Q: The target is a chloroplastic-like pentatricopeptide repeat-containing protein from Salvia divinorum.

Target sequence: MANKGCLPDVVTYTVLIAALCEEGRMGEAKDMMTQMANKGCLPNSVTYNVFVQGLLKRNKTDDAILLLKEMDARGGCTLNATTILMLSEPLRREGKDSVIFDVVIKLLPKKV

Starting nanobody, numbered sequentially: EVQLAESGGGLVEPGGSLRLSCAASGRISSVYIEGWGRQAPGKQRELVATIIQGEEPAYVDSVKGRFTISRDNAKNTVYLQMNSLKPEDTAVYYCNALGRLSSGRYYNSWGQGTQVTVSS

Predicted structure:
């Protein structure tokens, strides 16, 4: 679904979310993501990947898993290779929980 | 059980190149994510390259532009081409694969490692 006509646009929101993550302001980044969605500016793959990466850099693994579940529920978004690289250590540590694997597998880019 | 067998390590001069290979065997149904990690003396193992089905590879900053991960689907083999090697690349290199067994269970496997030594 296209984010036509939203102001600020999805790129602007994504840059702001990235900046808040860099400053460690994860609650404000989540509020920003909620705000953009409420204004009809839907988060896209880039938005989710940026935020998941930000959470993982701050060792907020549980929050990252919740965001991955939200990403899956919204649909139409996929993980990029950088996010997968960052998830490899949490996935290895969590080794017992197939729910994490199921969510990640659903979010991989499709072949063709 | 999935077994990963690395090969191609060795001793090389700075600026040299090596190509690592990782062959997978076992009762594998699907391979979703593959990668290479390394463990330098006195340090924790770090994943340095990954590749996912239908996506571009990703690398940590310290190896970008020098290392290339690729796969040969016919041989079920993953490669790490390492160019412009530096002494700080000295480590045991391990391949990693995440996938699904024929039983339906997920697996996350590491190989036994291959030594890469870059001596000045």

A: All structures and effects on binding here are computational predictions, not measurements.

Q: The first round makes T50S and I52Y in the binder's CDR2, where T50 touches target L85 and I52 touches target I84 and P109. What happens?

A: The pair comes out behind in the prediction. S50 still meets L85, while Y52 keeps its partners, adds target L108 and hydrogen-bonds to the P109 backbone. These contacts don't explain the setback, and the starting design remains the incumbent.

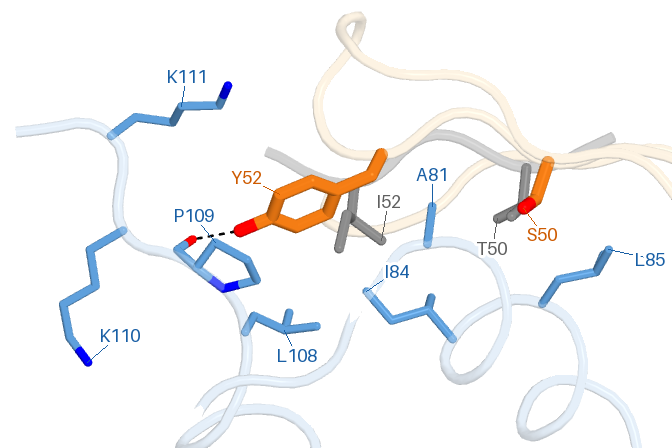
I52Y and T50S near target I84, L85 and P109, with old side chains gray, new ones orange and target residues blue. Throughout, dashed lines are the polar contacts of just the one model drawn; the text follows the consensus of the predictions, so the two can differ.

Q: What about I52D alone, at that same contact with target I84 and P109?

A: Predicted binding is weaker. Aspartate reaches both residues, but probably pays to shed water against nonpolar groups that cannot offset its charge.

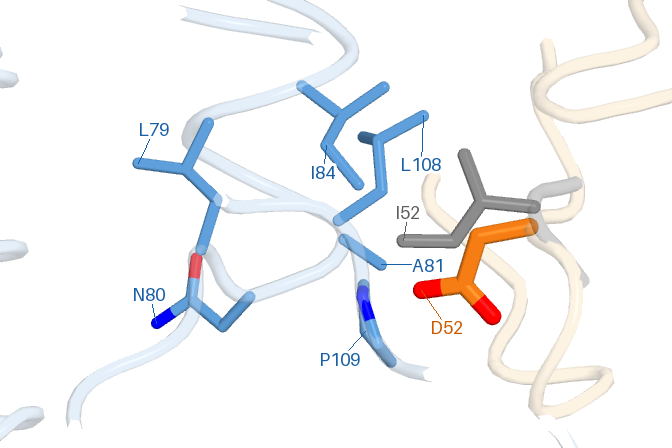
I52D beside target I84 and P109.

Q: And I52E, a longer acid in place of the isoleucine touching target I84 and P109?

A: It falls far behind, and the prediction cannot place the binder reliably. As with aspartate, a charge seems ill suited to this greasy patch.

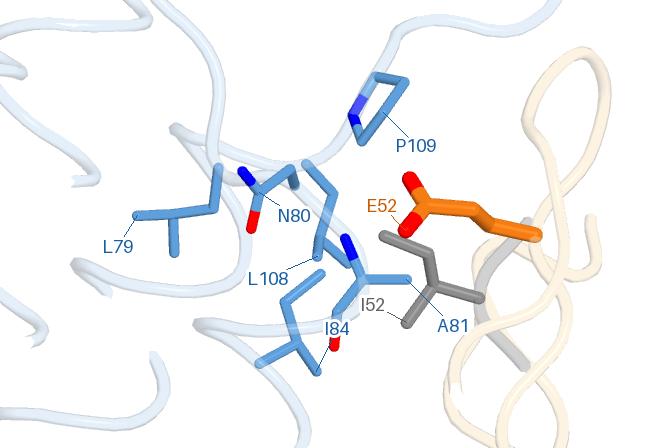
I52E with target A81, I84 and P109.

Q: Next come T50Y, G54F and P57V in CDR2. T50 touches target L85, G54 has no lasting partner, and P57 grazes target A81.

A: Together they are predicted to be strongly deleterious, leaving the binding position uncertain. The added bulk may crowd the interface, though no single change can be blamed.

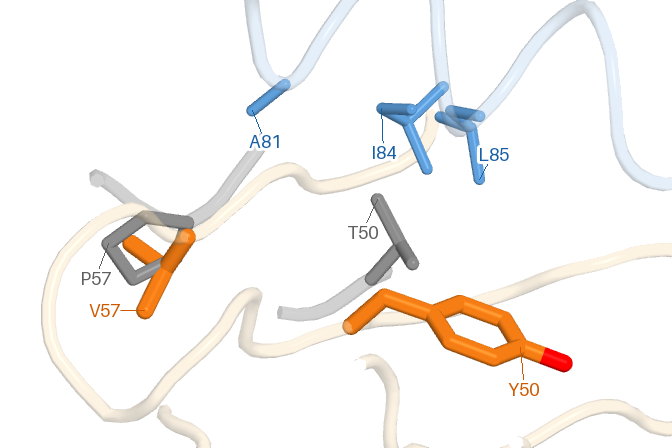
T50Y and P57V near target A81, I84 and L85.

Q: How do Y32F and E55D fare? CDR1's Y32 lies against target I105 and L108, and CDR2's E55 against target P109.

A: The prediction puts them behind the incumbent. F32 adds target F101, and D55 trades P109 for a hydrogen bond to the target's A81 backbone. The contacts offer no clear cause.

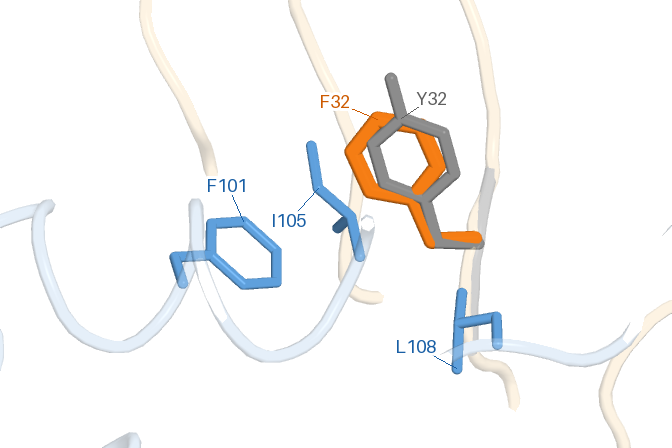
Y32F beside target F101, I105 and L108.

Q: What does P57A do, at the CDR2 proline that brushes target A81?

A: It comes out ahead in the prediction and becomes the incumbent. Alanine makes just as faint a contact, so the benefit may be indirect: removing proline's ring could let the loop settle better. In this design, binder E56 lies against target N80 and A81.

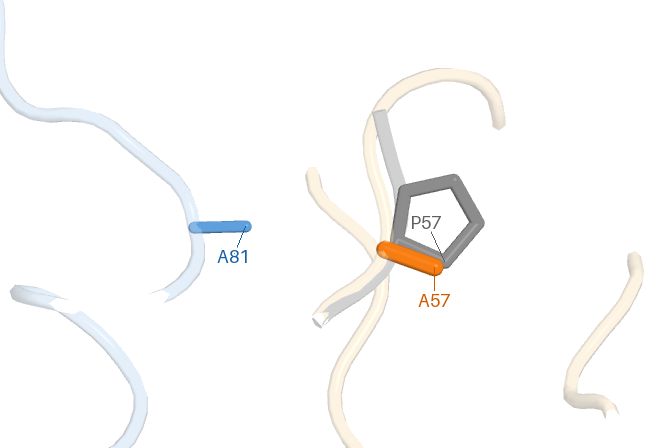
P57A near target A81.

Q: Then E56W replaces that glutamate, which also hydrogen-bonds to the target's A81 backbone.

A: The change is predicted to be deleterious. The binder shifts, W56 meets target P109 instead, and CDR1 loses contacts with target I84 and L108. New contacts with target R92 and K111 apparently don't compensate. The large ring probably cannot fill glutamate's role.

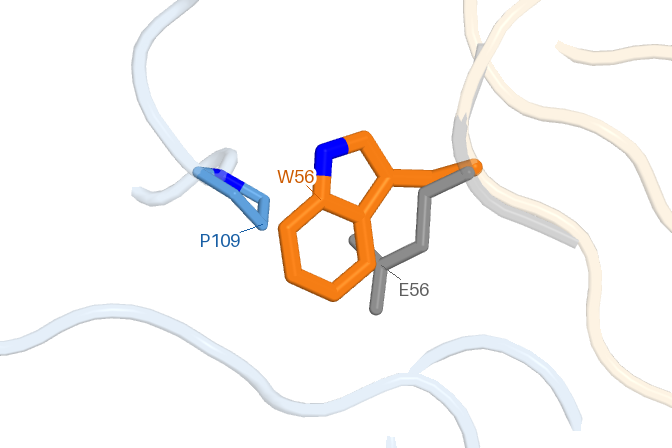
E56W near target P109, with the old binder laid onto the new pose.

Q: What of Y32F, I33L and Y59G? In CDR1, Y32 touches target I105 and L108, and I33 touches target I84 and L108. CDR2's Y59 skims target L85.

A: Predicted binding is much weaker, with no dependable placement of the binder. Reshaping CDR1's nonpolar contacts while glycine loosens CDR2 may be too disruptive.

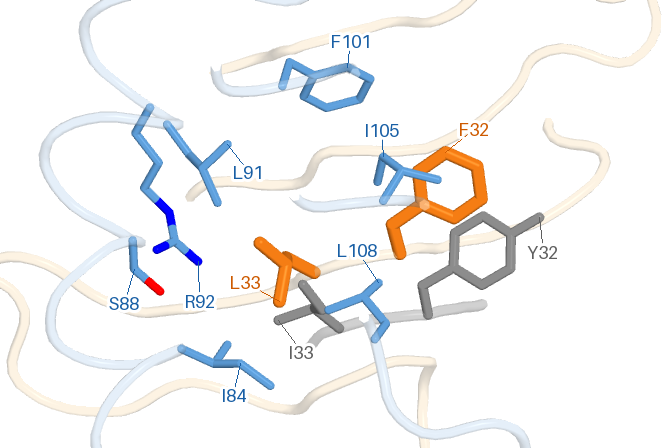
I33L and Y32F with target I84, I105 and L108.

Q: Now CDR2 takes E56Q, A57G and A58S. E56 holds target N80 and A81, A57 grazes A81, and A58 sits against target A81, T82 and L85.

A: This design lands far behind in the prediction. Q56 and G57 have no lasting partners, S58 retains only A81, and binder T50, I52 and Q53 also lose contacts. A more flexible, polar stretch may seat the whole loop poorly.

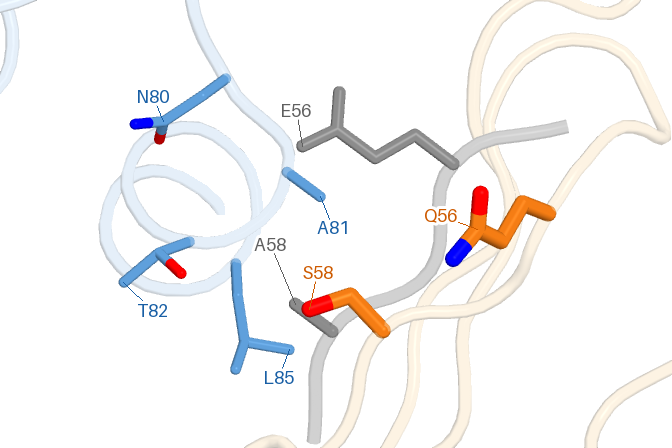
A58S and E56Q near target N80, A81, T82 and L85.

Q: And I52M with Y107R? Binder I52 now touches target N80, A81 and I84, while CDR3's Y107 brushes target F101.

A: A large drop in binding is predicted. M52 keeps those partners and adds target P109, but R107 disengages, and binder T50 and A58 lose target A81 and T82, respectively. Either change could be responsible.

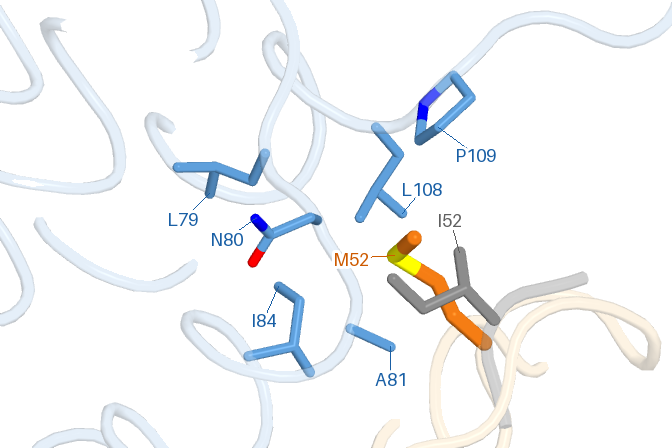
I52M among target N80, A81, I84 and P109.

Q: Another round pairs I52N, at the contact with target N80, A81 and I84, with Y106F, where CDR3 meets target F101 and I105.

A: The prediction rates the pair strongly deleterious. F106 keeps its partners, but N52 moves to target I84 and P109, and binder E56 loses its hydrogen bond. A polar residue at 52 is a plausible cause, given the results with acids, though it isn't isolated.

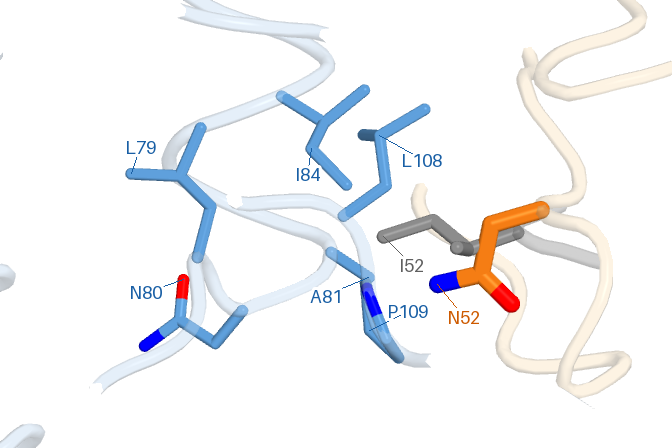
I52N beside target A81, I84 and P109.

Q: What happens with I33T, L98F and Y106W? Binder I33 touches target I84 and L108, while CDR3's L98 and Y106 share target F101 and I105.

A: They come out far behind, without a trustworthy predicted arrangement. The larger rings might compete for room while threonine weakens a nonpolar contact.

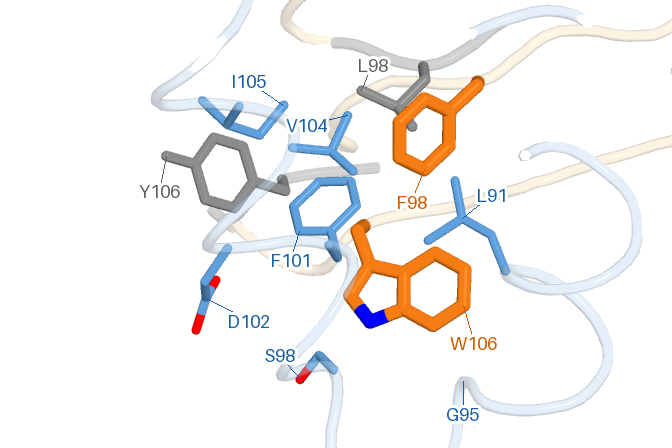
Y106W and L98F around target F101 and I105.

Q: How about Y32H and Y59W, where binder Y32 rests on target I105 and L108 and binder Y59 grazes target L85?

A: Binding is predicted to weaken. H32 retains only L108, and W59 remains marginal. The smaller, more polar histidine may cover this patch less well, although tryptophan could contribute to the loss.

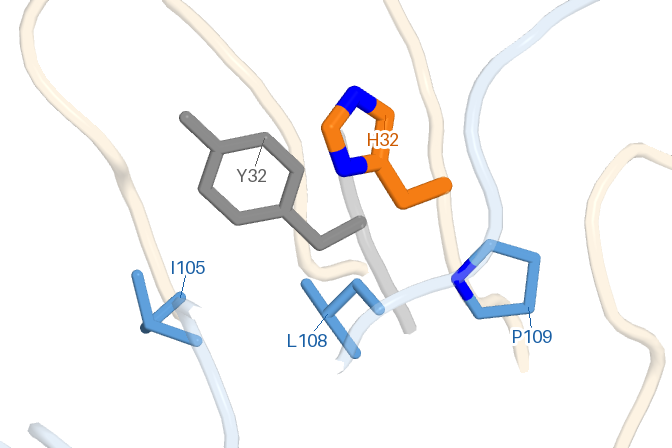
Y32H near target I105, L108 and P109.

Q: What does L98F do by itself, at CDR3's contact with target F101 and I105?

A: It trails the incumbent in the prediction. F98 keeps both partners, but CDR2 loses contacts with target N80 and P109, and binder R45 approaches the similarly charged target R92. The bigger ring may nudge the binder out of position.

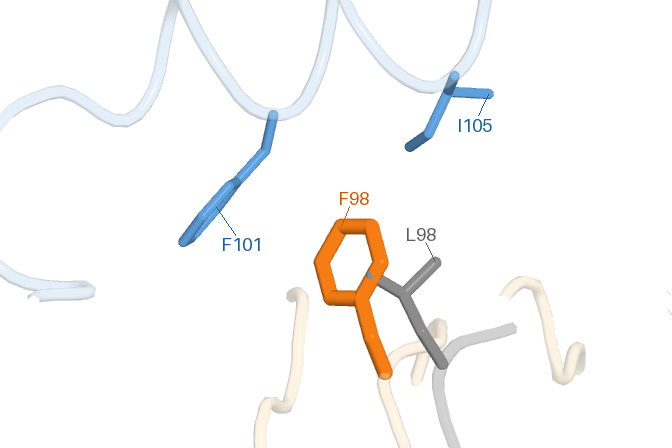
L98F against target F101 and I105.

Q: Next are Y32I, I33S and Q53L. The CDR1 pair covers target I84, I105 and L108. CDR2's Q53 touches target K111 and hydrogen-bonds to the target's P109 backbone.

A: Predicted binding is far weaker, and the binder's placement is unresolved. Shrinking both CDR1 side chains plausibly removes important nonpolar contact, but Q53L's share is unknown.

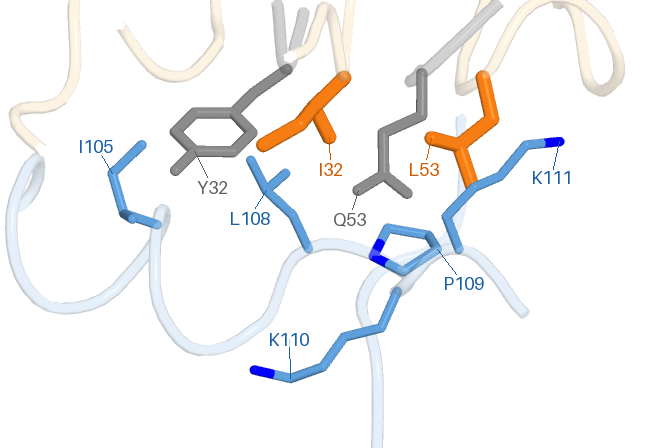
Q53L and Y32I near target I105, L108, P109 and K111.

Q: And Q53G with N108D? Binder Q53 has those links to target P109 and K111, and CDR3's N108 touches target F101.

A: The pair is predicted to be beneficial and is carried forward. D108 forms a salt bridge with target R92. G53 gives up glutamine's contacts, while binder I52 gains P109 and loses target N80, and binder T50 loses target A81. Charge pairing is a likely reason for the gain, though neither change appears alone.

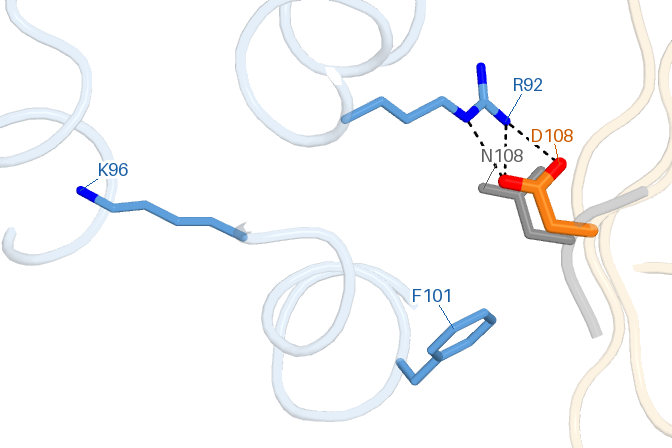
N108D with target R92, K96 and F101.

Q: What follows from S30E, I52L and G54N? CDR1's S30 and CDR2's G54 lack regular partners, and I52 touches target A81, I84 and P109.

A: This combination comes out ahead in the prediction, making it the incumbent. L52 preserves those contacts, N54 meets P109, and E30 brushes target K111. Leucine keeps the site nonpolar and glutamate may attract the lysine, but the credit cannot be divided.

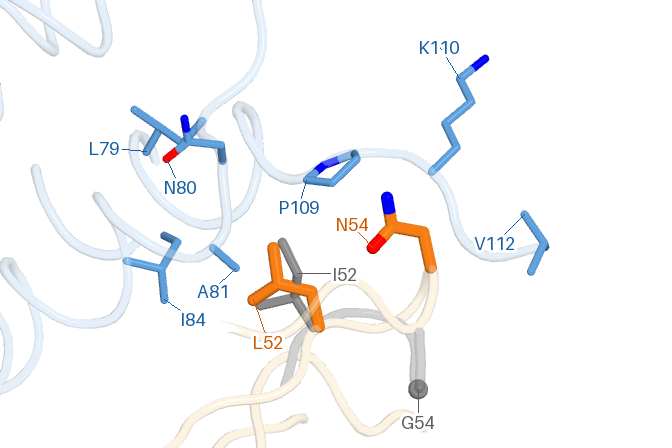
I52L and G54N near target A81, I84 and P109.

Q: Now Y106R replaces a CDR3 tyrosine that touches target K96, F101 and I105 and hydrogen-bonds to target D102.

A: It is predicted to be neutral, so tyrosine stays. R106 keeps F101, meets target D97 and hydrogen-bonds to the target's L91 backbone, while binder G53 gains a backbone hydrogen bond with target V112. The new interactions seem to balance those lost.

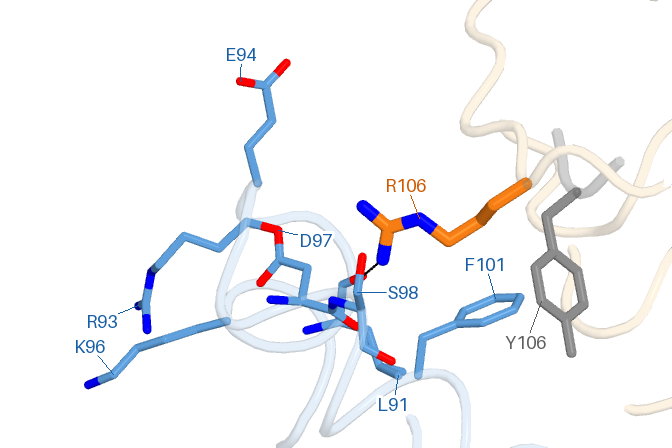
Y106R among target L91, D97 and F101.

Q: What about L98G, removing the CDR3 side chain that meets target F101?

A: The prediction places it behind. Glycine loses that contact, and binder N96 loses its hydrogen bond to target R92. With phenylalanine also unfavorable, leucine appears to offer a suitable size.

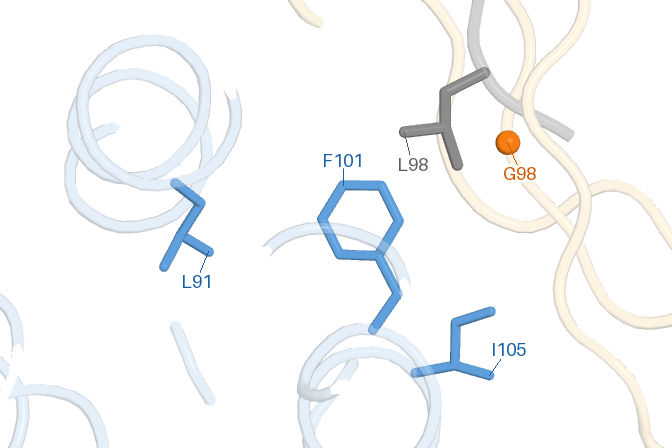
L98G near target L91, F101 and I105.

Q: Which design is best overall?

A: The one carrying S30E, I52L, Q53G, G54N, P57A and N108D. It comes out far ahead of the start, with a confidently predicted interface.

Final sequence: EVQLAESGGGLVEPGGSLRLSCAASGRISEVYIEGWGRQAPGKQRELVATILGNEEAAYVDSVKGRFTISRDNAKNTVYLQMNSLKPEDTAVYYCNALGRLSSGRYYDSWGQGTQVTVSS

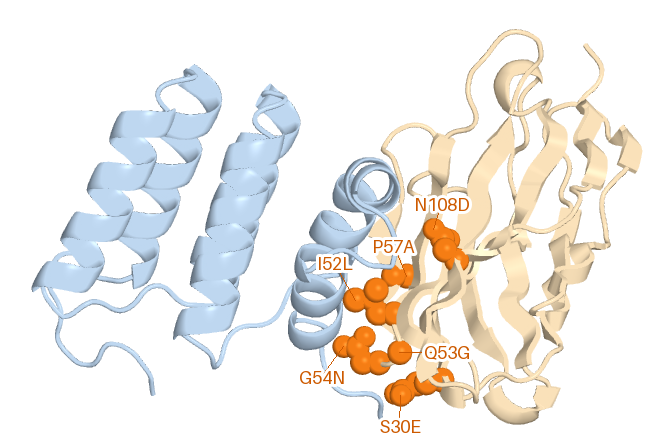
The final complex, with the target pale blue, the binder pale orange and side chains that differ from the start as orange spheres.

Q: What does this target want from a binder?

A: The predictions favor nonpolar coverage of its helices, with polar links at the edges. Binder Y32 and I33 cover target I84, I105 and L108, while L47, T50 and A58 meet target L85. Position 52 suits a branched hydrophobic side chain against target A81, I84 and P109, and position 98 suits leucine against target F101. At 106, tyrosine and arginine do about equally well.

In CDR2, the predictions favor alanine over proline at 57, and keeping E56 with its hydrogen bond to the target's A81 backbone. Around target R92, the favored design offers an acid at 108, a hydrogen bond from N96 and the ring of W110.

They disfavor acids at 52, tryptophan at 56, and phenylalanine or glycine at 98. Altering 32 or 33 also fares poorly, though only ever in combination with other changes.